# Antibody side chains at the surface of an acyl-CoA thioesterase

The starting design was an antibody Fv set against the strands and loops of an acyl-CoA thioesterase from Fastidiosibacteraceae. All structures and binding effects described here were computed, and none was measured.

Target: MNDHTTAFKVLENYGNLVIRTVPMPSDCNHGGTIFGGWILSQIDIGASLAAIHYSSGRVVTKAVEKVTFIKPIHVHNQVDIYAKLSKVGNTSVTFDVYVFVSSRTSINELAVTANIVFVRIDDNHKPIGISKLKKESN

Starting design: VH: EVQLQQSGAELVRPGSSVKISCKGSGYNFTKNFMNWVKQRPGQGLEWIGQIFPLVDLTNYNGKFKGKATLTADKSSSTAYMQLSSLTSEDSAVYFCASTSEKSNDIIVFWGQGTSVTVSS VL: DIVLTQSPASLTVSLGQRATISCRASESLEVRGINLLHWYQQKPGQPPKLLIYRASKLESGIPARFSGSGSRTDFTLTINPVEADDVATYYCQQQNISPATFGGGTKLEIK

A model of the two together, with the target as the first chain:
Amino acid sequence: MNDHTTAFKVLENYGNLVIRTVPMPSDCNHGGTIFGGWILSQIDIGASLAAIHYSSGRVVTKAVEKVTFIKPIHVHNQVDIYAKLSKVGNTSVTFDVYVFVSSRTSINELAVTANIVFVRIDDNHKPIGISKLKKESN
Amino acid sequence: EVQLQQSGAELVRPGSSVKISCKGSGYNFTKNFMNWVKQRPGQGLEWIGQIFPLVDLTNYNGKFKGKATLTADKSSSTAYMQLSSLTSEDSAVYFCASTSEKSNDIIVFWGQGTSVTVSS
Amino acid sequence: DIVLTQSPASLTVSLGQRATISCRASESLEVRGINLLHWYQQKPGQPPKLLIYRASKLESGIPARFSGSGSRTDFTLTINPVEADDVATYYCQQQNISPATFGGGTKLEIK
């Protein structure tokens, strides 16, 4: 079991694996590659899971920044998304996001990077502090 | 033709710093990992770390954190490694070495090496 | 860290003979059926040169007398027949499990 996760182990420097998926043909753009909007949605979804876990509560996306498309993503690729906590503000958290693709002939090729900012909110959708909660939960 | 051209030999004093350059040409410099490798005289090869210049993404061997700092200048296609707080243990030949666009796991292109000698 | 153990540390062979160099990894290097182990040749005063990638794939421009085999933790570089130009130190290397590591090297000499 543990030996079969070598690819996961080598990516530990990129934070936590938050999504592992294989895109459907319907996610493909005109040129036969995965639509950029699709990968942006997966980044938001995956990183929000990390943000919810860290802040122990509801979050909303504040900003998606510095998105860099390095290599095309194809429908036959396995897509792995990692999110690494990079900054903790008073009510916000920032994640560095790394998207890797694998195929039959390639393993863990870096395809997309991004930064994404979330704000912790209460039940009334108002921003609430994060730094104090993290100290108590650690 | 792919070329990785490194800066010349360095003779430096203990406690100082040195910065080695590696200029890449003939391939896509920004979209490949540039690796740095240490080889002490008569010894094997030791990986220091890597940088992905397009987004300044770095990964270090834990042994070299605090010792080595990797940077890159995309406009000049030049990678840099700075070694700080030099001791005699840092005397070695240092290679830059790059992957190709086909795979992140395979180092294909190598620079000629830069000799660093730390002497009191 | 992944330890790559090469044997022998040095090897002396006659021209025309077969040379066999072993590399053993402390953990499996197989990911999704691909063995992420590479072989390099280094001649004195020169940088390493890629010979074999992913255990068994011959790099462009490398003579067919070089071959690689093995999987998971046990890998072999074979040089057959050995020629005078093959005097060098040979290293196995992995880069999939951080930090990247090299074997200790095998020095090949001709009798």

Residues are numbered sequentially along each chain, without an antibody numbering scheme. Heavy-chain CDR-H2 lay across the target's Tyr14, Thr68, Ile70, Tyr98 and Leu110, while CDR-H3 hydrogen-bonded to the strand carrying Glu109. Light-chain CDR-L1 gathered around the target's Ile107, and CDR-L3 met its N-terminal stretch. This design was the first running best.

## Trial 1: heavy-chain F33E+F52L+N59D

Heavy-chain Phe33 grazed the target's Tyr14 and Leu110, Phe52 packed against Ile70 and Leu110, and Asn59 hydrogen-bonded to Tyr14. F33E+F52L+N59D was predicted to weaken binding greatly. No reliable pose emerged. Losing two rings and adding two acids beside a largely nonpolar patch may have been costly, but no single change could be blamed.

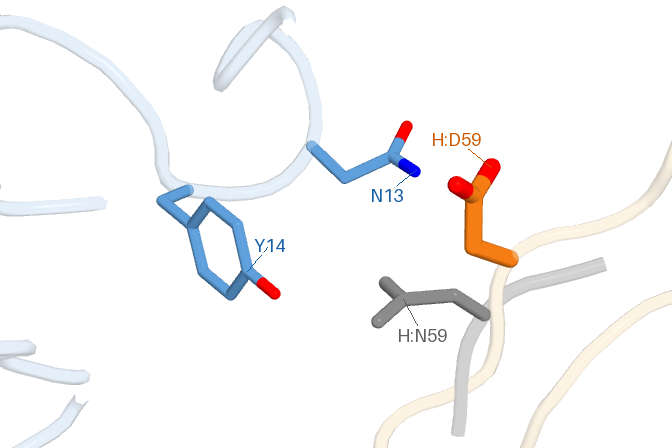
Heavy-chain N59D near the target's Asn13 and Tyr14, with the old side chain gray, the new one orange and target residues blue. In every panel, a dashed line is a polar contact in that particular model; the text counts only contacts that most of the models share.

## Trial 2: heavy-chain F33L+L57I

Heavy-chain Phe33 sat at the edge of the interface, while Leu57 rested on the target's Tyr14 and Tyr98. The binder bearing F33L+L57I was predicted to engage the target far less tightly than the running best. It could not be placed with confidence. Both changes preserved hydrophobicity, suggesting that shape mattered at one or both sites.

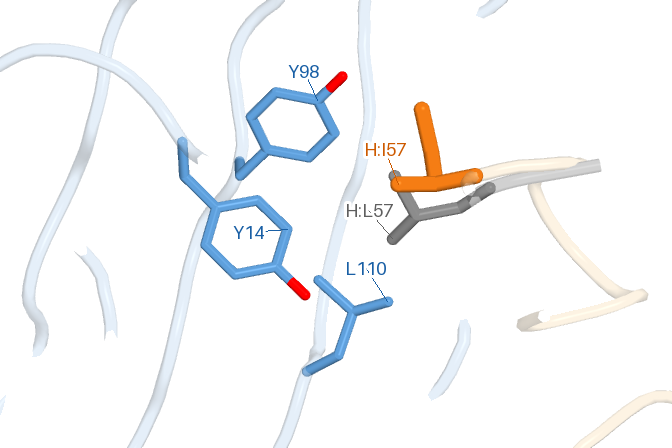
Heavy-chain L57I, laid onto the earlier design's pose, with the target's Tyr14, Tyr98 and Leu110.

## Trial 3: heavy-chain L54T + light-chain R32N+I97L

Heavy-chain Leu54 packed on the target's Thr68, and light-chain Ile97 on Thr6 and Val10. Light-chain Arg32 paired with the target's Asp80, hydrogen-bonded to Ser102 and leaned on Ile107, though it lay near the positive Arg20. Honestly, the triple mutant looked like a large step backward in the predictions. With its pose uncertain and three contact sites altered, the cause remained open.

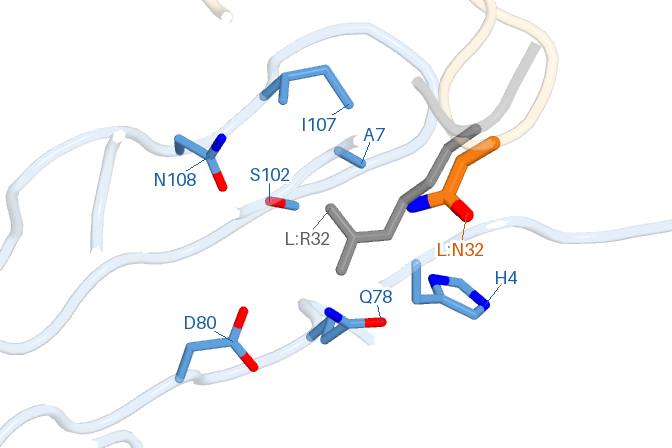
Light-chain R32N among target residues including Gln78, Asp80, Ser102 and Ile107.

## Trial 4: heavy-chain F33T

This change replaced only heavy-chain Phe33, which brushed the target's Tyr14 and Leu110. Under F33T, predicted affinity went down sharply. No dependable pose remained. Such light contacts did not explain the loss; perhaps the ring braced the neighboring binding loops.

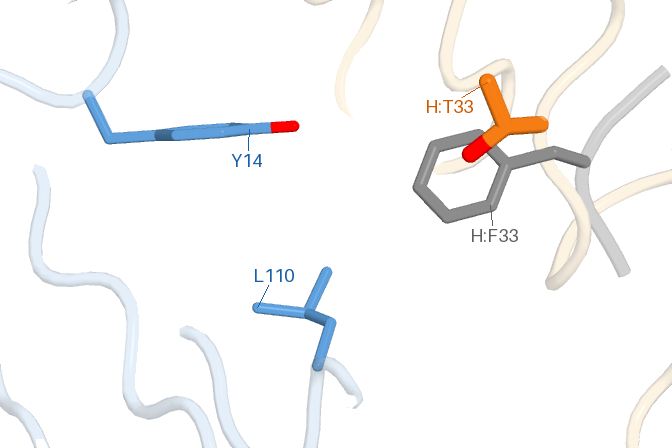
Heavy-chain F33T beside the target's Tyr14 and Leu110.

## Trial 5: heavy-chain L57M

Heavy-chain Leu57 lay against the rings of the target's Tyr14 and Tyr98. The L57M variant's predicted affinity sank far below the running best. The model found no convincing placement. Leucine's compact fork may have fitted these rings in a way that neither flexible methionine nor, possibly, the earlier isoleucine could copy.

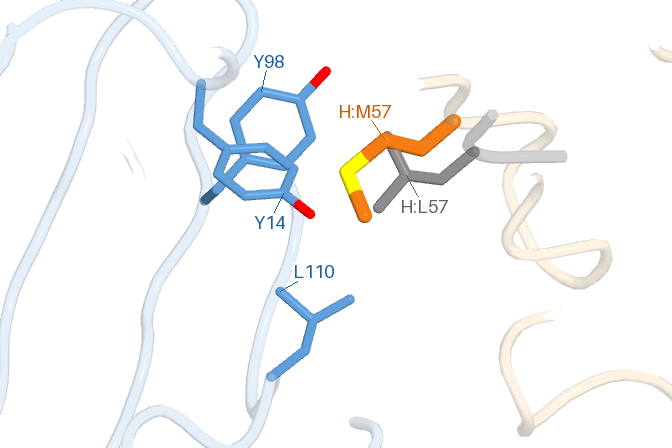
Heavy-chain L57M with the target's Tyr14, Tyr98 and Leu110.

## Trial 6: heavy-chain V55Y + light-chain S28A

Heavy-chain Val55 packed against the target's Thr68, and light-chain Ser28 only skimmed Thr6. V55Y+S28A was predicted to weaken binding severely. The pose was unresolved. Crowding by the much larger tyrosine was plausible, although neither change was tried alone.

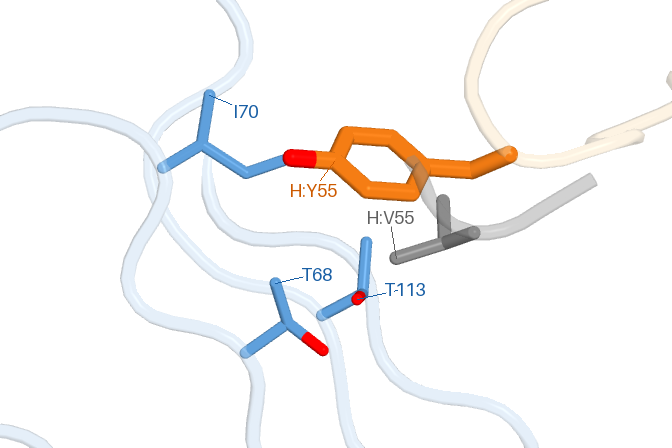
Heavy-chain V55Y near the target's Thr68, Ile70 and Thr113.

## Trial 7: heavy-chain F33H

Here heavy-chain Phe33, on the fringe of the target's Tyr14 and Leu110, became a smaller, more polar ring. The binder bearing F33H was expected to engage the target much less tightly than the running best. It had no trustworthy pose. A ring alone was apparently insufficient, and every replacement so far was consistent with a need for phenylalanine's nonpolar bulk.

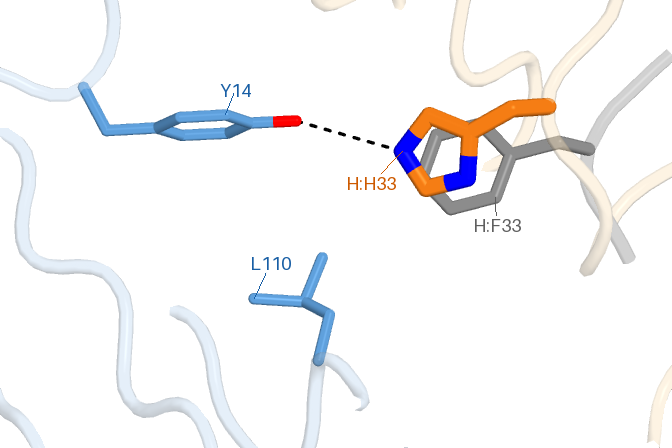
Heavy-chain F33H beside the target's Tyr14 and Leu110.

## Trial 8: heavy-chain F52N

Heavy-chain Phe52 spanned the target's Ile70 and Leu110. The F52N mutant looked like a major step backward in predicted binding. No firm placement was found. A small amide probably could not cover two aliphatic side chains as the broad phenyl ring had.

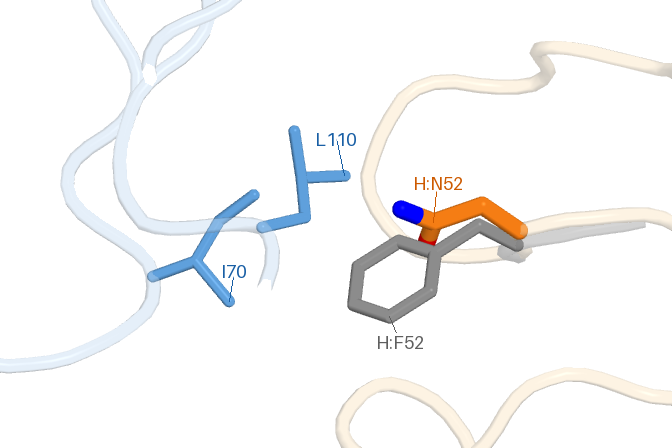
Heavy-chain F52N, laid onto the earlier design's pose, with the target's Ile70 and Leu110.

## Trial 9: heavy-chain E101D

Heavy-chain Glu101, in CDR-H3, made only glancing contact with the target's Lys71. Under E101D, computed affinity went up, and the variant became the running best. Asp101 had no lasting target contact. Elsewhere, light-chain Arg32 lost its hydrogen bond to the target's Ser102, and light-chain Glu30 approached the like-charged Asp3. These contacts did not account for the gain, which may have come from the shorter acid settling its own loop.

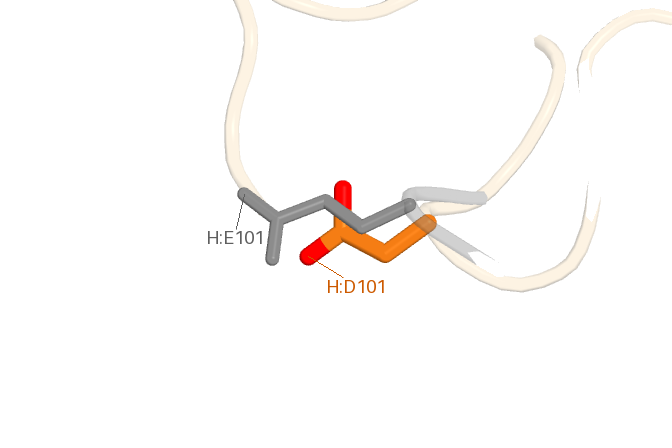
Heavy-chain E101D, with no target residue close enough to be drawn.

## Trial 10: heavy-chain N104Q

Heavy-chain Asn104 packed on the target's Glu109, bonded to it through the backbone, and hydrogen-bonded to the backbone of Leu110. The N104Q variant's predicted affinity stayed about level with the running best, so the change was not kept. Gln104 preserved those contacts and added packing on Leu110. Either amide seemed able to serve this strand.

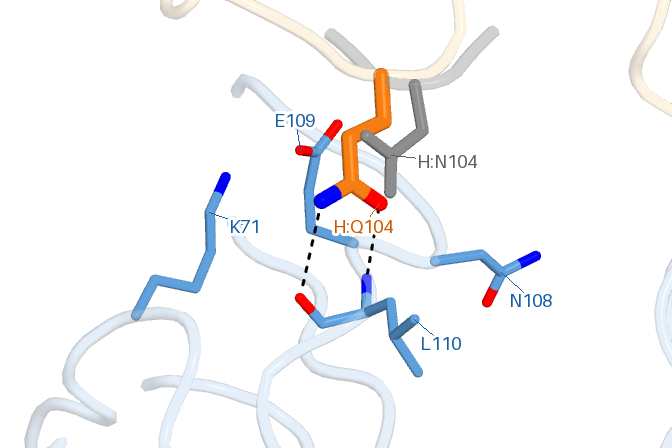
Heavy-chain N104Q with the target's Lys71, Asn108, Glu109 and Leu110.

## Trial 11: heavy-chain N104Q + light-chain R32W

Heavy-chain Asn104 still held the target's Glu109 and Leu110. In the running best, light-chain Arg32 hydrogen-bonded to the target's Gln78 and packed on Ser102 and Ile107. N104Q+R32W was predicted to improve binding, and both changes were carried forward.

Gln104 behaved as before, while Trp32 spread over the target's Phe8, Gln78, Ser102, Ser103 and Arg104. Light-chain Val31 also reached Phe8, and light-chain Asn96 traded packing on Val10 for a hydrogen bond to Asn108. Since N104Q alone had been neutral, tryptophan probably supplied the gain, covering a broad surface without bringing a positive charge near the target's arginines.

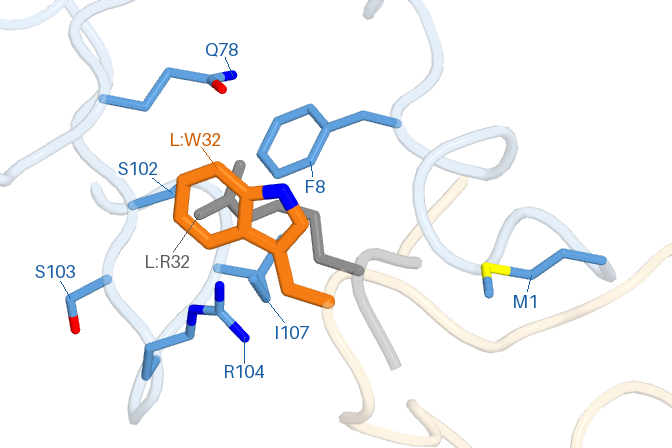
Light-chain R32W among target residues including Phe8, Gln78, Ser102, Ser103 and Arg104.

## Trial 12: light-chain S98A

Light-chain Ser98, in CDR-L3, hydrogen-bonded to the target's Asn13. The binder bearing S98A was predicted to engage the target less tightly than the running best and was set aside. Ala98 merely brushed Val10 and Asn13. In this pose, removing the hydroxyl likely cost a useful bond with nothing to replace it.

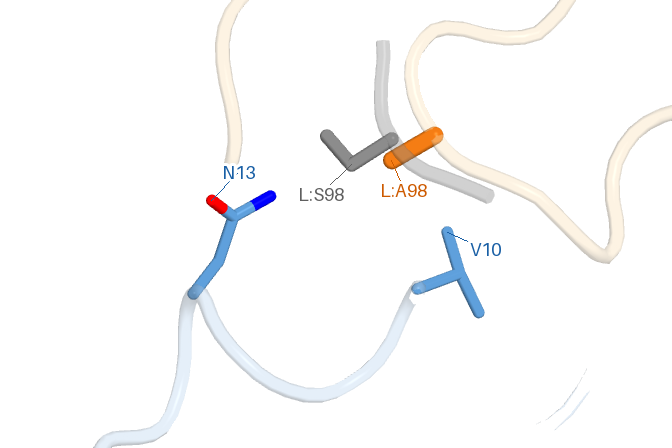
Light-chain S98A near the target's Val10 and Asn13.

## Trial 13: heavy-chain F33L+S103D + light-chain S98T

Heavy-chain Phe33 grazed the target's Leu110, heavy-chain Ser103 hydrogen-bonded to Glu109, and light-chain Ser98 bonded to Asn13. In the predictions, this mutant looked like a long step backward. It yielded no credible pose. Losing Phe33 might have sufficed, and Asp103 may have repelled Glu109, but the effects could not be separated.

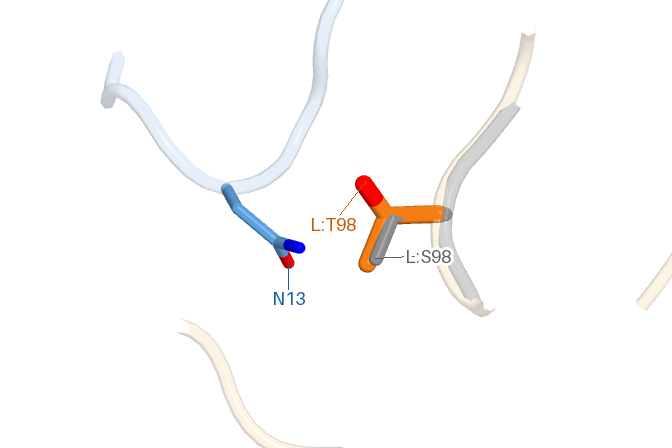
Light-chain S98T, laid onto the earlier design's pose, beside the target's Asn13.

## Trial 14: heavy-chain D105R + light-chain S98A+P99S

Heavy-chain Asp105 sat near the target's like-charged Glu109. Light-chain Ser98 bonded to the target's Asn13, while light-chain Pro99 had no steady contact. Under these three changes, predicted affinity went up, making this the running best.

Arg105 hydrogen-bonded to the backbone of the target's Asn108, Ala98 skimmed Asn13 and Tyr14, and Ser99 made no lasting contact. The pose also shifted. Heavy-chain Asn59 gained a hydrogen bond to the target's Asn13, heavy-chain framework Lys65 formed a salt bridge with Glu12, and light-chain Ile97 packed on Leu11. The light chain lost Glu27's salt bridge to the target's Lys9 and the packing of Val31 and Trp32 on Phe8.

Relief of charge repulsion was a plausible benefit, and Asn59 may have made up for the missing serine bond. However, replacing proline could also have reshaped CDR-L3, and neither D105R nor P99S was tried alone.

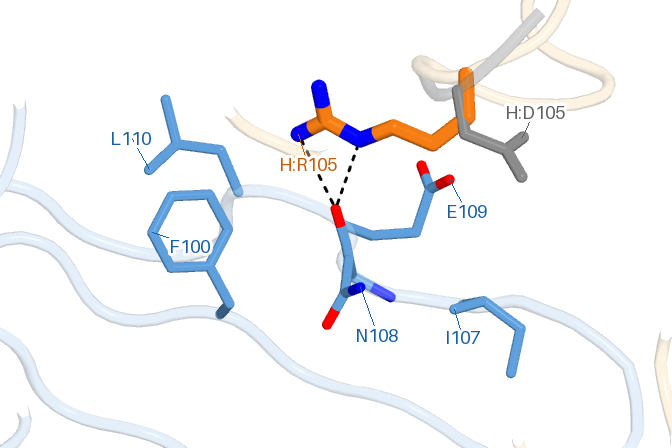
Heavy-chain D105R with the target's Phe100, Ile107, Asn108, Glu109 and Leu110.

## Trial 15: heavy-chain S103Y + light-chain G33D+R54S

Heavy-chain Ser103 hydrogen-bonded to the target's Glu109, and light-chain Arg54 to the backbone of Thr105. Light-chain Gly33 had no regular partner. This variant's computed affinity stayed roughly level with the running best, which was retained. Tyr103 packed on the target's Ser106, while Asp33 and Ser54 made no steady contact. The new packing may have offset the lost hydrogen bonds, or those bonds may have contributed little.

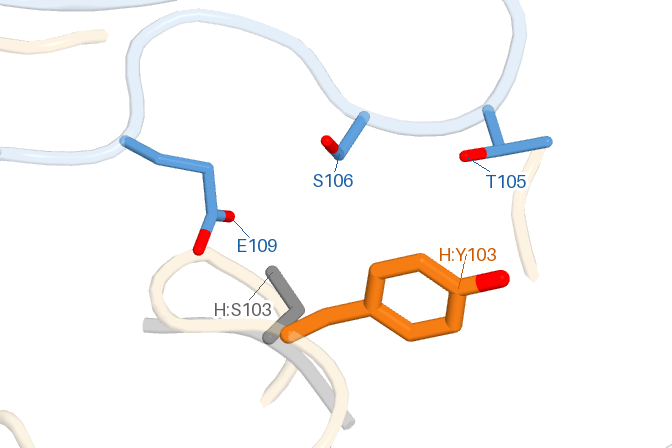
Heavy-chain S103Y near the target's Thr105, Ser106 and Glu109.

## Trial 16: heavy-chain S103R + light-chain I97P

Heavy-chain Ser103 bonded to the target's Glu109. Light-chain Ile97 nestled among the target's Leu11, Tyr14, Tyr82, Phe100 and Asn108, with a backbone hydrogen bond to Tyr14. S103R+I97P was predicted to weaken binding and was not kept. Arg103 hardly reached Glu109 despite its opposite charge. Pro97 kept the backbone bond, Phe100 and Asn108 and added Val10, but gave up packing on Leu11, Tyr14 and Tyr82. A less fully occupied hydrophobic pocket was a likely cost, though either change could have contributed.

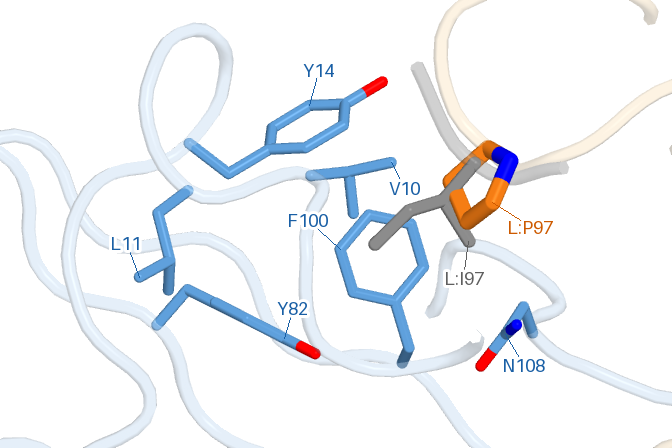
Light-chain I97P among the target's Val10, Leu11, Tyr14, Tyr82, Phe100 and Asn108.

## The overall best design

The design from trial 14 was best overall, carrying heavy-chain E101D+N104Q+D105R and light-chain R32W+S98A+P99S. Its predicted binding was far better than the start's, and its interface was modelled with confidence.

Final design: VH: EVQLQQSGAELVRPGSSVKISCKGSGYNFTKNFMNWVKQRPGQGLEWIGQIFPLVDLTNYNGKFKGKATLTADKSSSTAYMQLSSLTSEDSAVYFCASTSDKSQRIIVFWGQGTSVTVSS VL: DIVLTQSPASLTVSLGQRATISCRASESLEVWGINLLHWYQQKPGQPPKLLIYRASKLESGIPARFSGSGSRTDFTLTINPVEADDVATYYCQQQNIASATFGGGTKLEIK

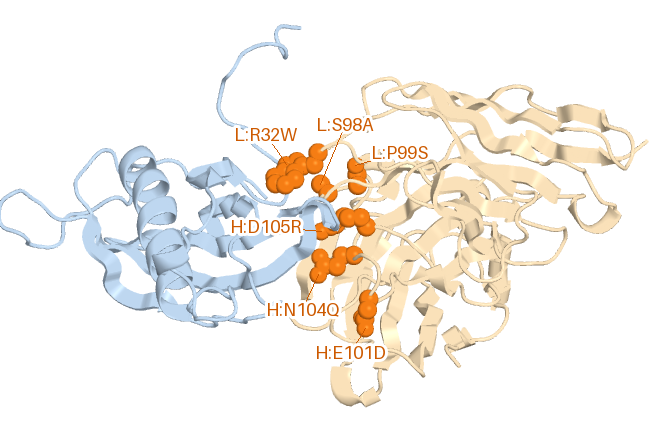
The whole final complex, with the target pale blue, the binder pale orange and side chains that differ from the start as orange spheres.

## What this target wants from a binder

The predictions favored preserving the heavy chain's nonpolar shapes: Phe52 over the target's Ile70 and Leu110, Leu57 against Tyr14 and Tyr98, and Phe33 despite its sparse contacts. Leu54 and Val55 covered the target's Thr68 and were never tested singly.

Along the target's Asn108 to Leu110 strand, they favored hydrogen-bonding partners, with either amide at heavy-chain 104 and, as part of a combined change, arginine at 105. Aspartate was preferred to glutamate at heavy-chain 101. Heavy-chain Asn59 and Lys65 supplied polar partners for the target's Glu12 to Tyr14 loop.

On the light chain, they favored a broad aromatic at 32, near the target's Gln78 and Arg104, and were consistent with keeping aliphatic residues around Ile107 and Ile97 in the pocket by Tyr82 and Phe100.

They argued against replacing heavy-chain Phe33, Phe52 or Leu57, against removing light-chain Ser98's hydroxyl on its own and, more tentatively, against placing acids beside the target's Glu109.